A tyrosine, paired with a second tyrosine on a surface loop, was the landmark of this site on the vertebrate low molecular weight phosphotyrosine protein phosphatase, an enzyme that removes phosphate from phosphorylated tyrosines. Facing it was a minibinder of 65 residues. All structures and binding outcomes here were computed, taken from a model's assessment of the interface rather than from measurement.

Target sequence: MAEVGSKSVLFVCLGNICRSPIAEAVFRKLVTDENVSDNWRIDSAATSTYEVGNPPDYRGQNCMKKHGIHMQHIARQITREDFATFDYILCMDESNLRDLNRKSNQVKNCKAKIELLGSYDPQKQLIIEDPYYGNDSDFEVVYQQCLRCCKAFLEKTH

Starting binder sequence: QHLVSSPEDKRRVGAMFVRPVATFRRLQGPDEDREHLLEHVRVLEAIGVLSAAEAAALRRQIRAR

Structure prediction before any mutation:
Amino acid sequence: MAEVGSKSVLFVCLGNICRSPIAEAVFRKLVTDENVSDNWRIDSAATSTYEVGNPPDYRGQNCMKKHGIHMQHIARQITREDFATFDYILCMDESNLRDLNRKSNQVKNCKAKIELLGSYDPQKQLIIEDPYYGNDSDFEVVYQQCLRCCKAFLEKTH
Amino acid sequence: QHLVSSPEDKRRVGAMFVRPVATFRRLQGPDEDREHLLEHVRVLEAIGVLSAAEAAALRRQIRAR
């Protein structure tokens, strides 16, 4: 169980099968490699309901295997409790951000800083686009964006 | 940015889309989710993943009460 003063991050996208599980897996590997995993609560969730109960997209699973990164997750929807208990909610695109801001206004005790994950990208590629209609190369782009952003996020919050 | 184009990839993506429609119906999902799913059907039809008949059938399921 995390200690007082530990940090927490929830990665969010529309369905919690393509983008946010990749961000979660990448960040978990980074904190593990830095021997600081005990300092972090890490999870991912969806704004929508319609992928709840499903594993990550097979194209994303293949991408993570290629890079030697463990990814295991079952899609879930963001809850009122998530807004109250996570320090950071990091999402992928403007539609996610709009949905999250609307949902957060329905809770009295939003602790979380709600930001675009791409706002941390040193290459300034703000939007992590939904690869659902794309191919394996689009999932590779998502991975590379998540890697850059998660590295920068960890450095700034460490 | 690189739309699925091979017949095999199109079939795979199309087959994956059956699950979210079924989940939406089972959970009696909100209108926001319905709008997202209808947009998915529009795009999948436009890029040739779904036939016109398949898209029409899925739209009927998504719109059903």

The binder's N-terminal loop ran alongside the target's Tyr133 and Asn135. Its first helix lay against the target's Tyr132, Tyr58 and Tyr50, and its second reached both Tyr50 and Tyr133. Each variant carried one edit to the binder and was compared with the current lead, initially the starting design.

The predicted effect on affinity of changing threonine 23 to isoleucine was strongly detrimental. Thr23, in the first helix, had rested against the target's Tyr50, and the variant could not be placed on the target with confidence. Isoleucine keeps threonine's branching but is larger and has no hydroxyl, so either size or polarity may have mattered.

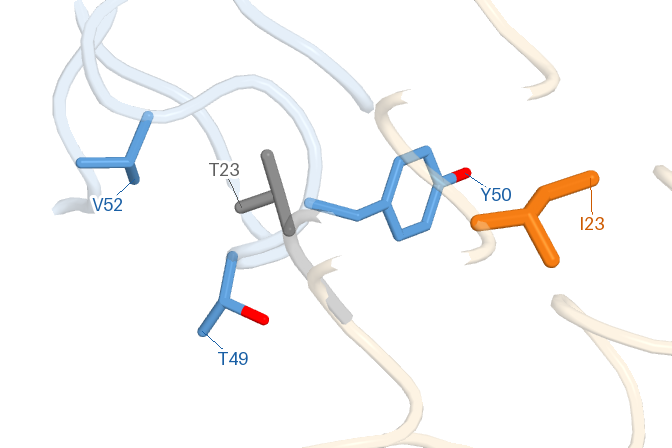
Threonine 23 to isoleucine, overlaid on the lead's pose near target Thr49, Tyr50 and Val52, with the old side chain gray, the new one orange and target residues blue. Throughout, dashed lines are the polar contacts of just the one model drawn; a bond that most other predictions lack is treated as absent in the text.

With valine 43 to glutamate, in the second helix, the predicted result was much weaker binding. Val43 had packed against the target's Tyr133, and no reliable complex emerged without it. A carboxylate is costly to strip of water, which probably made it a poor neighbor for the ring.

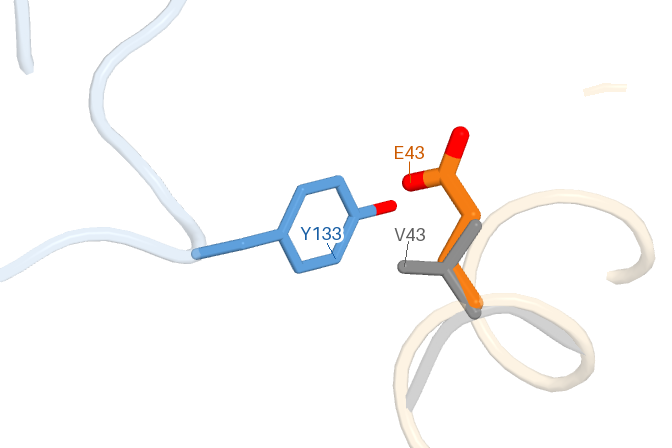
Valine 43 to glutamate, overlaid on the lead's pose beside target Tyr133.

In simulations of the complex, the threonine 23 to phenylalanine variant was predicted to bind far less favorably than the current lead. Its position on the target was uncertain, so there was no evidence of the new ring stacking on the target's Tyr50. Both larger, nonpolar replacements had fared badly, suggesting that this spot suited something small or polar.

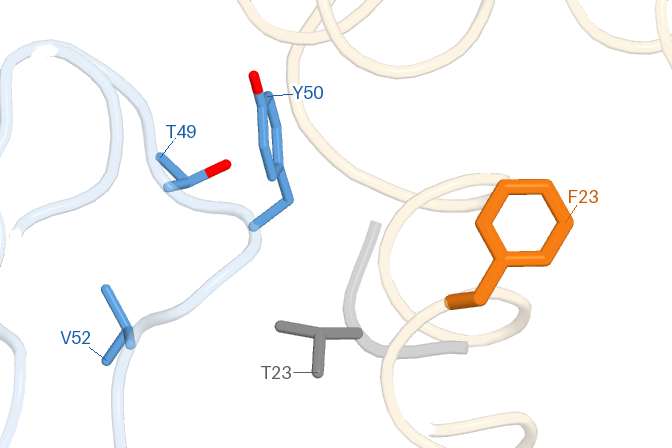
Threonine 23 to phenylalanine, overlaid on the lead's pose near target Thr49, Tyr50 and Val52.

For phenylalanine 17 to threonine, the computed effect on affinity was severely harmful, and the binding mode became unclear. Phe17, in the first helix, had only grazed the target's Tyr132, too little to explain the result. A large aromatic residue can also support a binder's own fold, and that may have been its role.

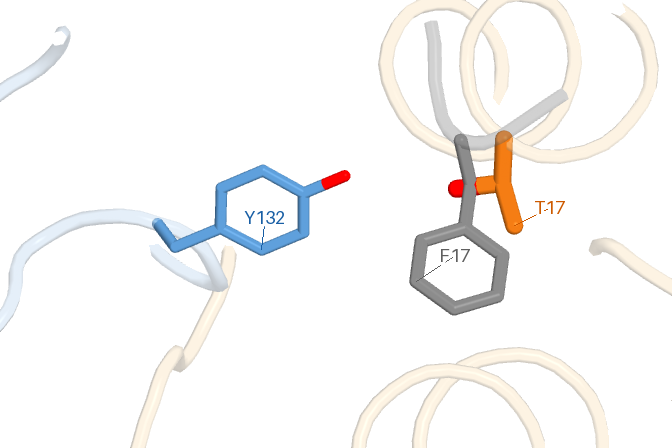
Phenylalanine 17 to threonine, overlaid on the lead's pose beside target Tyr132.

Changing leucine 44 to alanine was expected to make binding much weaker. Leu44 had pressed on the target's Tyr133 from the second helix, and the variant had no dependable pose. Alanine suits a helix well, but its lone methyl group probably could not fill the space beside the ring.

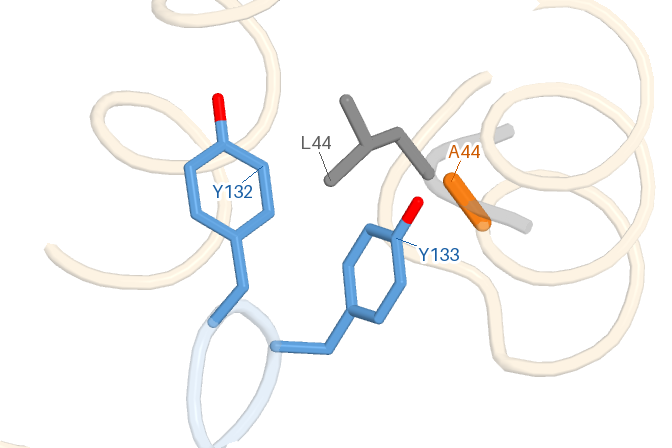
Leucine 44 to alanine, with target Tyr132 and Tyr133.

When modelled with the target, the valine 4 to threonine variant bound much less favorably, with no trustworthy placement. Val4, in the N-terminal loop, had formed a backbone-to-backbone hydrogen bond with the target's Tyr133. Threonine offers the same backbone and nearly the same shape, so the likely cause was the exchange of a methyl for a polar hydroxyl.

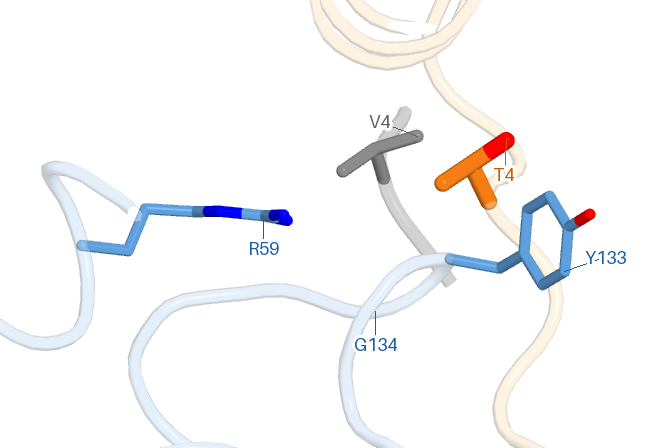
Valine 4 to threonine, with target Arg59, Tyr133 and Gly134.

The effect of methionine 16 to isoleucine on predicted affinity was sharply negative. Met16 had extended from the first helix to the target's Asp57 and Tyr132, whereas the variant did not settle into a credible complex. Isoleucine is hydrophobic too, but shorter and branched, and may have been unable to follow the same path.

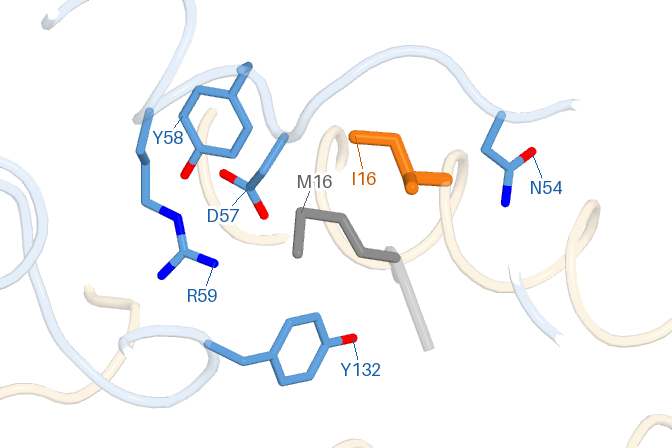
Methionine 16 to isoleucine, with target Asn54, Asp57, Tyr58, Arg59 and Tyr132.

The expected consequence of histidine 36 to methionine was far weaker binding. His36, in the second helix, had sat against the target's Leu14 and Tyr50, and the model could not position the variant reliably. A flexible chain was apparently no substitute for a flat, polar ring.

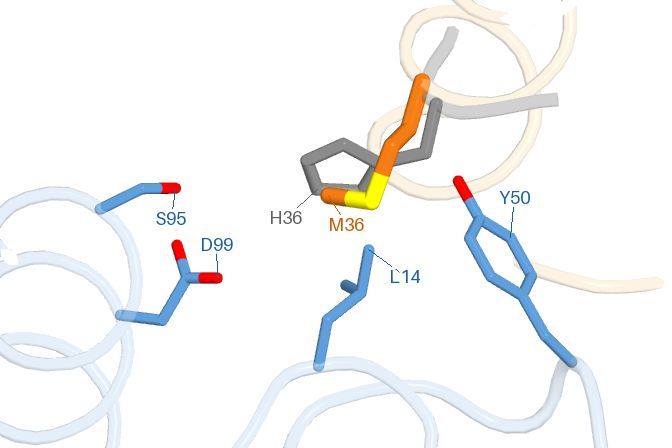
Histidine 36 to methionine, with target Leu14, Tyr50, Ser95 and Asp99.

In simulation, the proline 30 to glutamine variant was predicted to bind less favorably than the current lead. Pro30, in the loop before the second helix, had brushed the target's Thr49, and Gln30 brushed Lys103 instead. Such faint contacts explained little, though losing proline's rigidity may have loosened the loop.

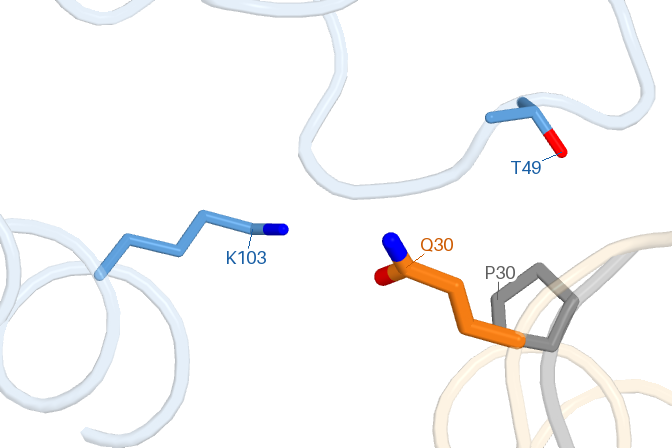
Proline 30 to glutamine, with target Thr49 and Lys103.

For leucine 3 to lysine, the expected effect on affinity was highly unfavorable, and the pose was left in doubt. Leu3, in the N-terminal loop, had lightly touched the target's Tyr133 and Gly134. Neither offers a negative charge, so lysine may have brought a charge that found no partner.

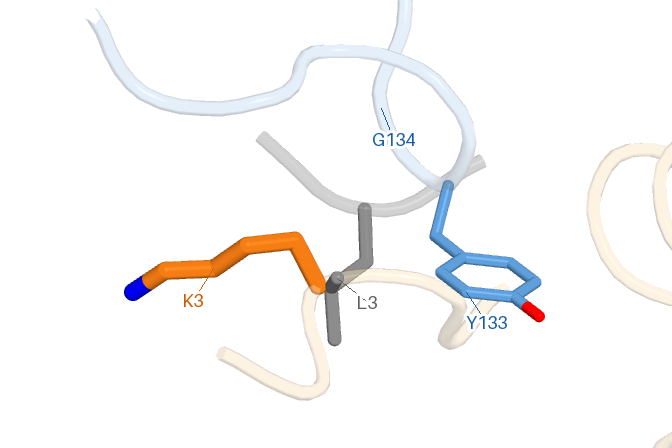
Leucine 3 to lysine, with target Tyr133 and Gly134.

Methionine 16 to leucine was predicted to weaken binding greatly. Again no convincing complex replaced the one in which Met16 met the target's Asp57 and Tyr132. Leucine branches farther from the backbone than isoleucine and fared badly all the same, which pointed to methionine's length and flexibility rather than hydrophobicity alone.

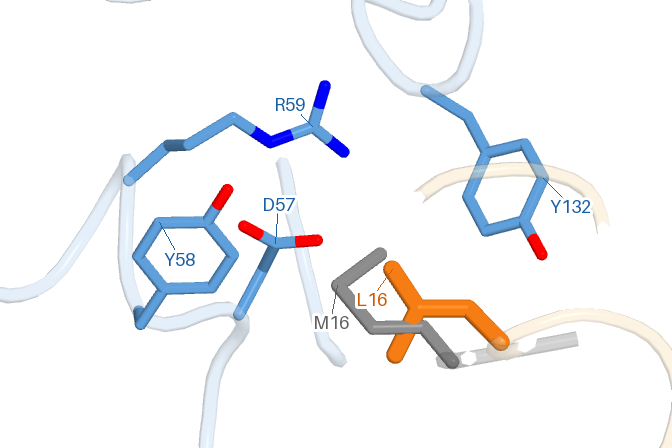
Methionine 16 to leucine, with target Asp57, Tyr58, Arg59 and Tyr132.

In the modelled complex, the valine 4 to isoleucine variant bound far more favorably, and it became the current lead. Ile4 kept the backbone hydrogen bond to the target's Tyr133 and now also packed against Tyr133 and Gly134. Elsewhere, the binder's Asp9 gained a hydrogen bond to the target's Tyr58, and its Leu44 reached Tyr132. Read alongside the threonine variant, this suggested that the position rewarded nonpolar surface, with one added carbon helping to seat the whole binder.

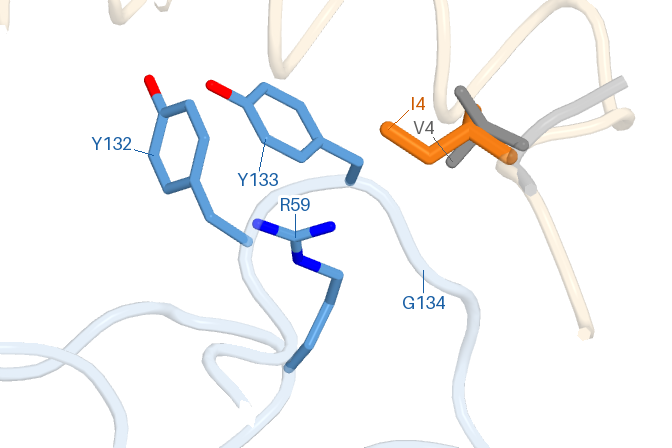
Valine 4 to isoleucine, with target Arg59, Tyr132, Tyr133 and Gly134.

The computed effect of leucine 44 to phenylalanine on affinity was very damaging. In the current lead, Leu44 touched both Tyr132 and Tyr133 of the target, but the variant lacked any secure placement. With alanine seemingly too small and phenylalanine perhaps too bulky or rigid, the space appeared closely matched to leucine.

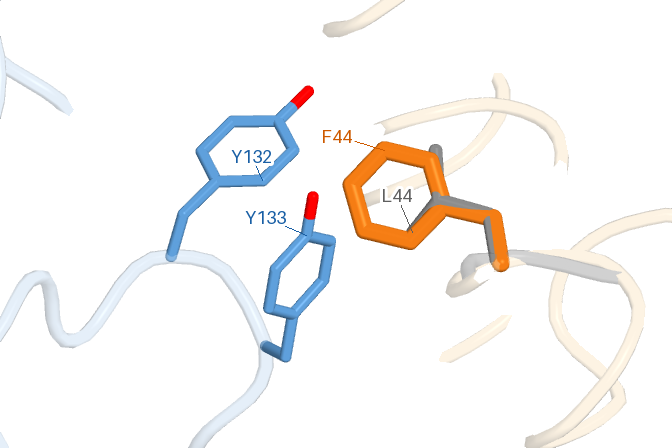
Leucine 44 to phenylalanine, overlaid on the lead's pose beside target Tyr132 and Tyr133.

With phenylalanine 17 to asparagine, binding was expected to become much weaker, and no clear pose was found. The faint contact between Phe17 and the target's Tyr132 again could not account for this. The poor showing of both small polar replacements fitted a structural role for the ring, without proving one.

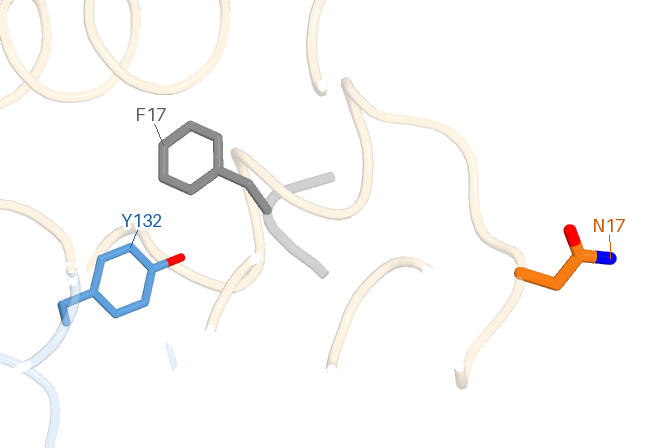
Phenylalanine 17 to asparagine, overlaid on the lead's pose beside target Tyr132.

Simulations predicted that the leucine 3 to tyrosine variant would bind more favorably, so it took over as the current lead, with Ile4 retained. Leu3 had only skimmed the target's Tyr133, Gly134 and Asn135, whereas Tyr3 packed properly against Tyr133. A broad, uncharged ring plausibly offered that tyrosine a better surface than either leucine or lysine.

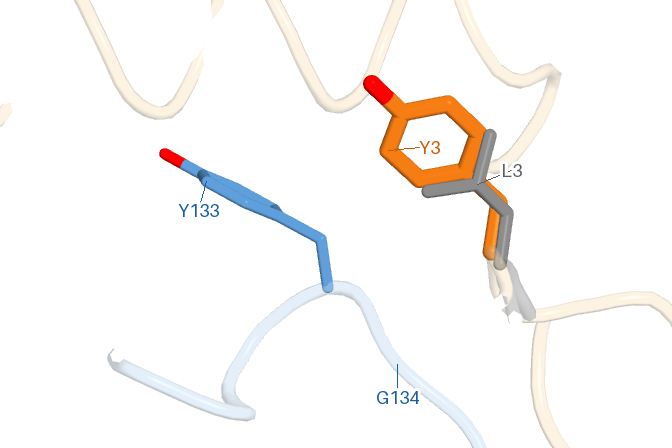
Leucine 3 to tyrosine, with target Tyr133 and Gly134.

The predicted effect on affinity of tyrosine 3 to arginine was detrimental. Packing on the target's Tyr133 dwindled to a light touch on Tyr133 and Gly134, and a new contact between the binder's Gln1 and the target's Asp138 did not compensate. Arginine can stack on aromatic rings, but here, like lysine, it seemed a poor fit. Tyr3 stayed.

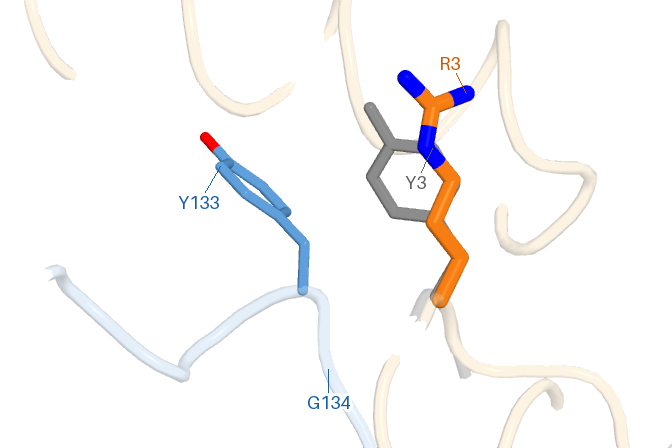
Tyrosine 3 to arginine, with target Tyr133 and Gly134.

The expected effect of proline 20 to alanine was stronger binding, and the edit joined Tyr3 and Ile4 in the current lead. Pro20, in the first helix, had packed on the target's Tyr50 and Glu51, while Ala20 kept only Tyr50. However, the binder's Met16 regained the contact with the target's Asp57 that it had made at the start, and its His40 gained one with Tyr132. Proline cannot donate a helix's backbone hydrogen bond, so alanine may have let the helix relax into a better fit.

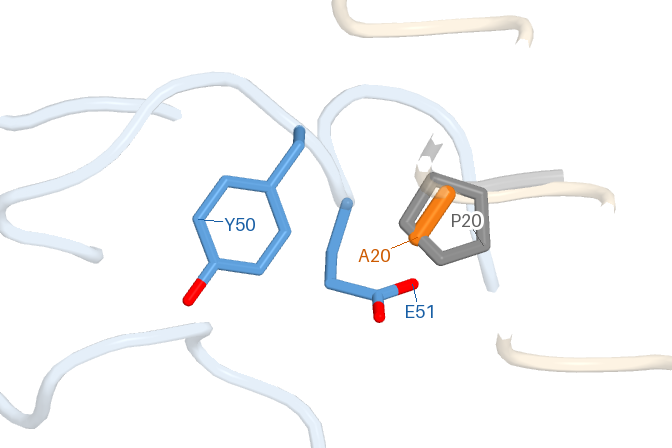
Proline 20 to alanine, with target Tyr50 and Glu51.

When modelled with the target, the aspartate 33 to glutamine variant bound far less favorably than the current lead. Asp33, in the second helix, had packed on the target's Ser48 and Tyr50 and hydrogen-bonded to the backbone and side chain of Thr49. Gln33 kept all of this and added packing on Thr49. Yet the binder's His36 and His40 both lost their packing on Tyr50, although His40 gained some on Tyr133. The longer side chain may have nudged the helix off Tyr50, and the lost charge may also have mattered. An edit can look harmless locally while its neighbors pay the price.

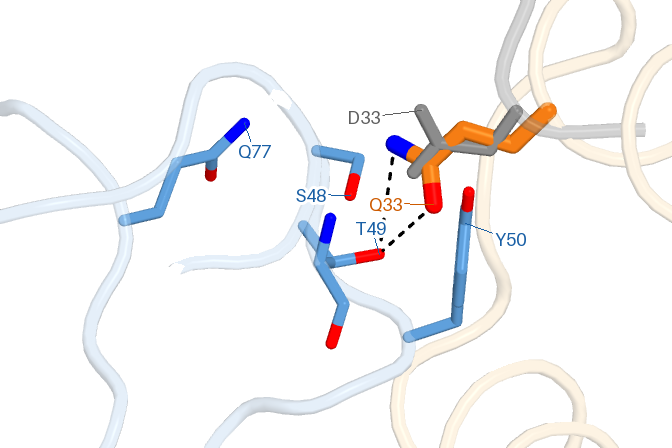
Aspartate 33 to glutamine, with target Ser48, Thr49, Tyr50 and Gln77.

The best design overall combined leucine 3 to tyrosine, valine 4 to isoleucine and proline 20 to alanine. Its interface was modelled with confidence, and its predicted binding was far better than that of the starting design.

Final binder sequence: QHYISSPEDKRRVGAMFVRAVATFRRLQGPDEDREHLLEHVRVLEAIGVLSAAEAAALRRQIRAR

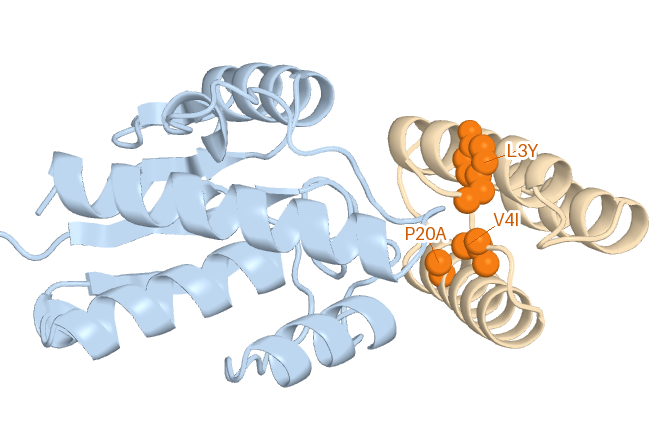
The final complex, with the target pale blue, the binder pale orange and the side chains that differ from the start as orange spheres.

The predictions favored a binder that covered the target's tyrosines with closely fitted side chains. Around the target's Tyr132 and Tyr133, that meant an aromatic residue at binder position 3, isoleucine with its backbone hydrogen bond at 4, valine at 43 and leucine at 44. Around the target's Tyr50, it meant small residues at 20 and 23, a short aspartate at 33 bonded to the target's Thr49, and histidine at 36. Long, flexible methionine was preferred at 16, near the target's Asp57 and Tyr58, while Phe17 and Pro30 were worth keeping despite their faint contacts. The binder's His2 bonded to the target's Asn135, Ser137 and Asp138, its His40 to Tyr50 and Tyr133, and its Glu32 formed a salt bridge with Arg102, but none of these was tested by an edit.

The predictions disfavored charge at binder positions 3 and 43, small polar residues at 4 and 17, branching at 16, proline at 20, nonpolar bulk at 23, glutamine at 33, and either alanine or phenylalanine at 44.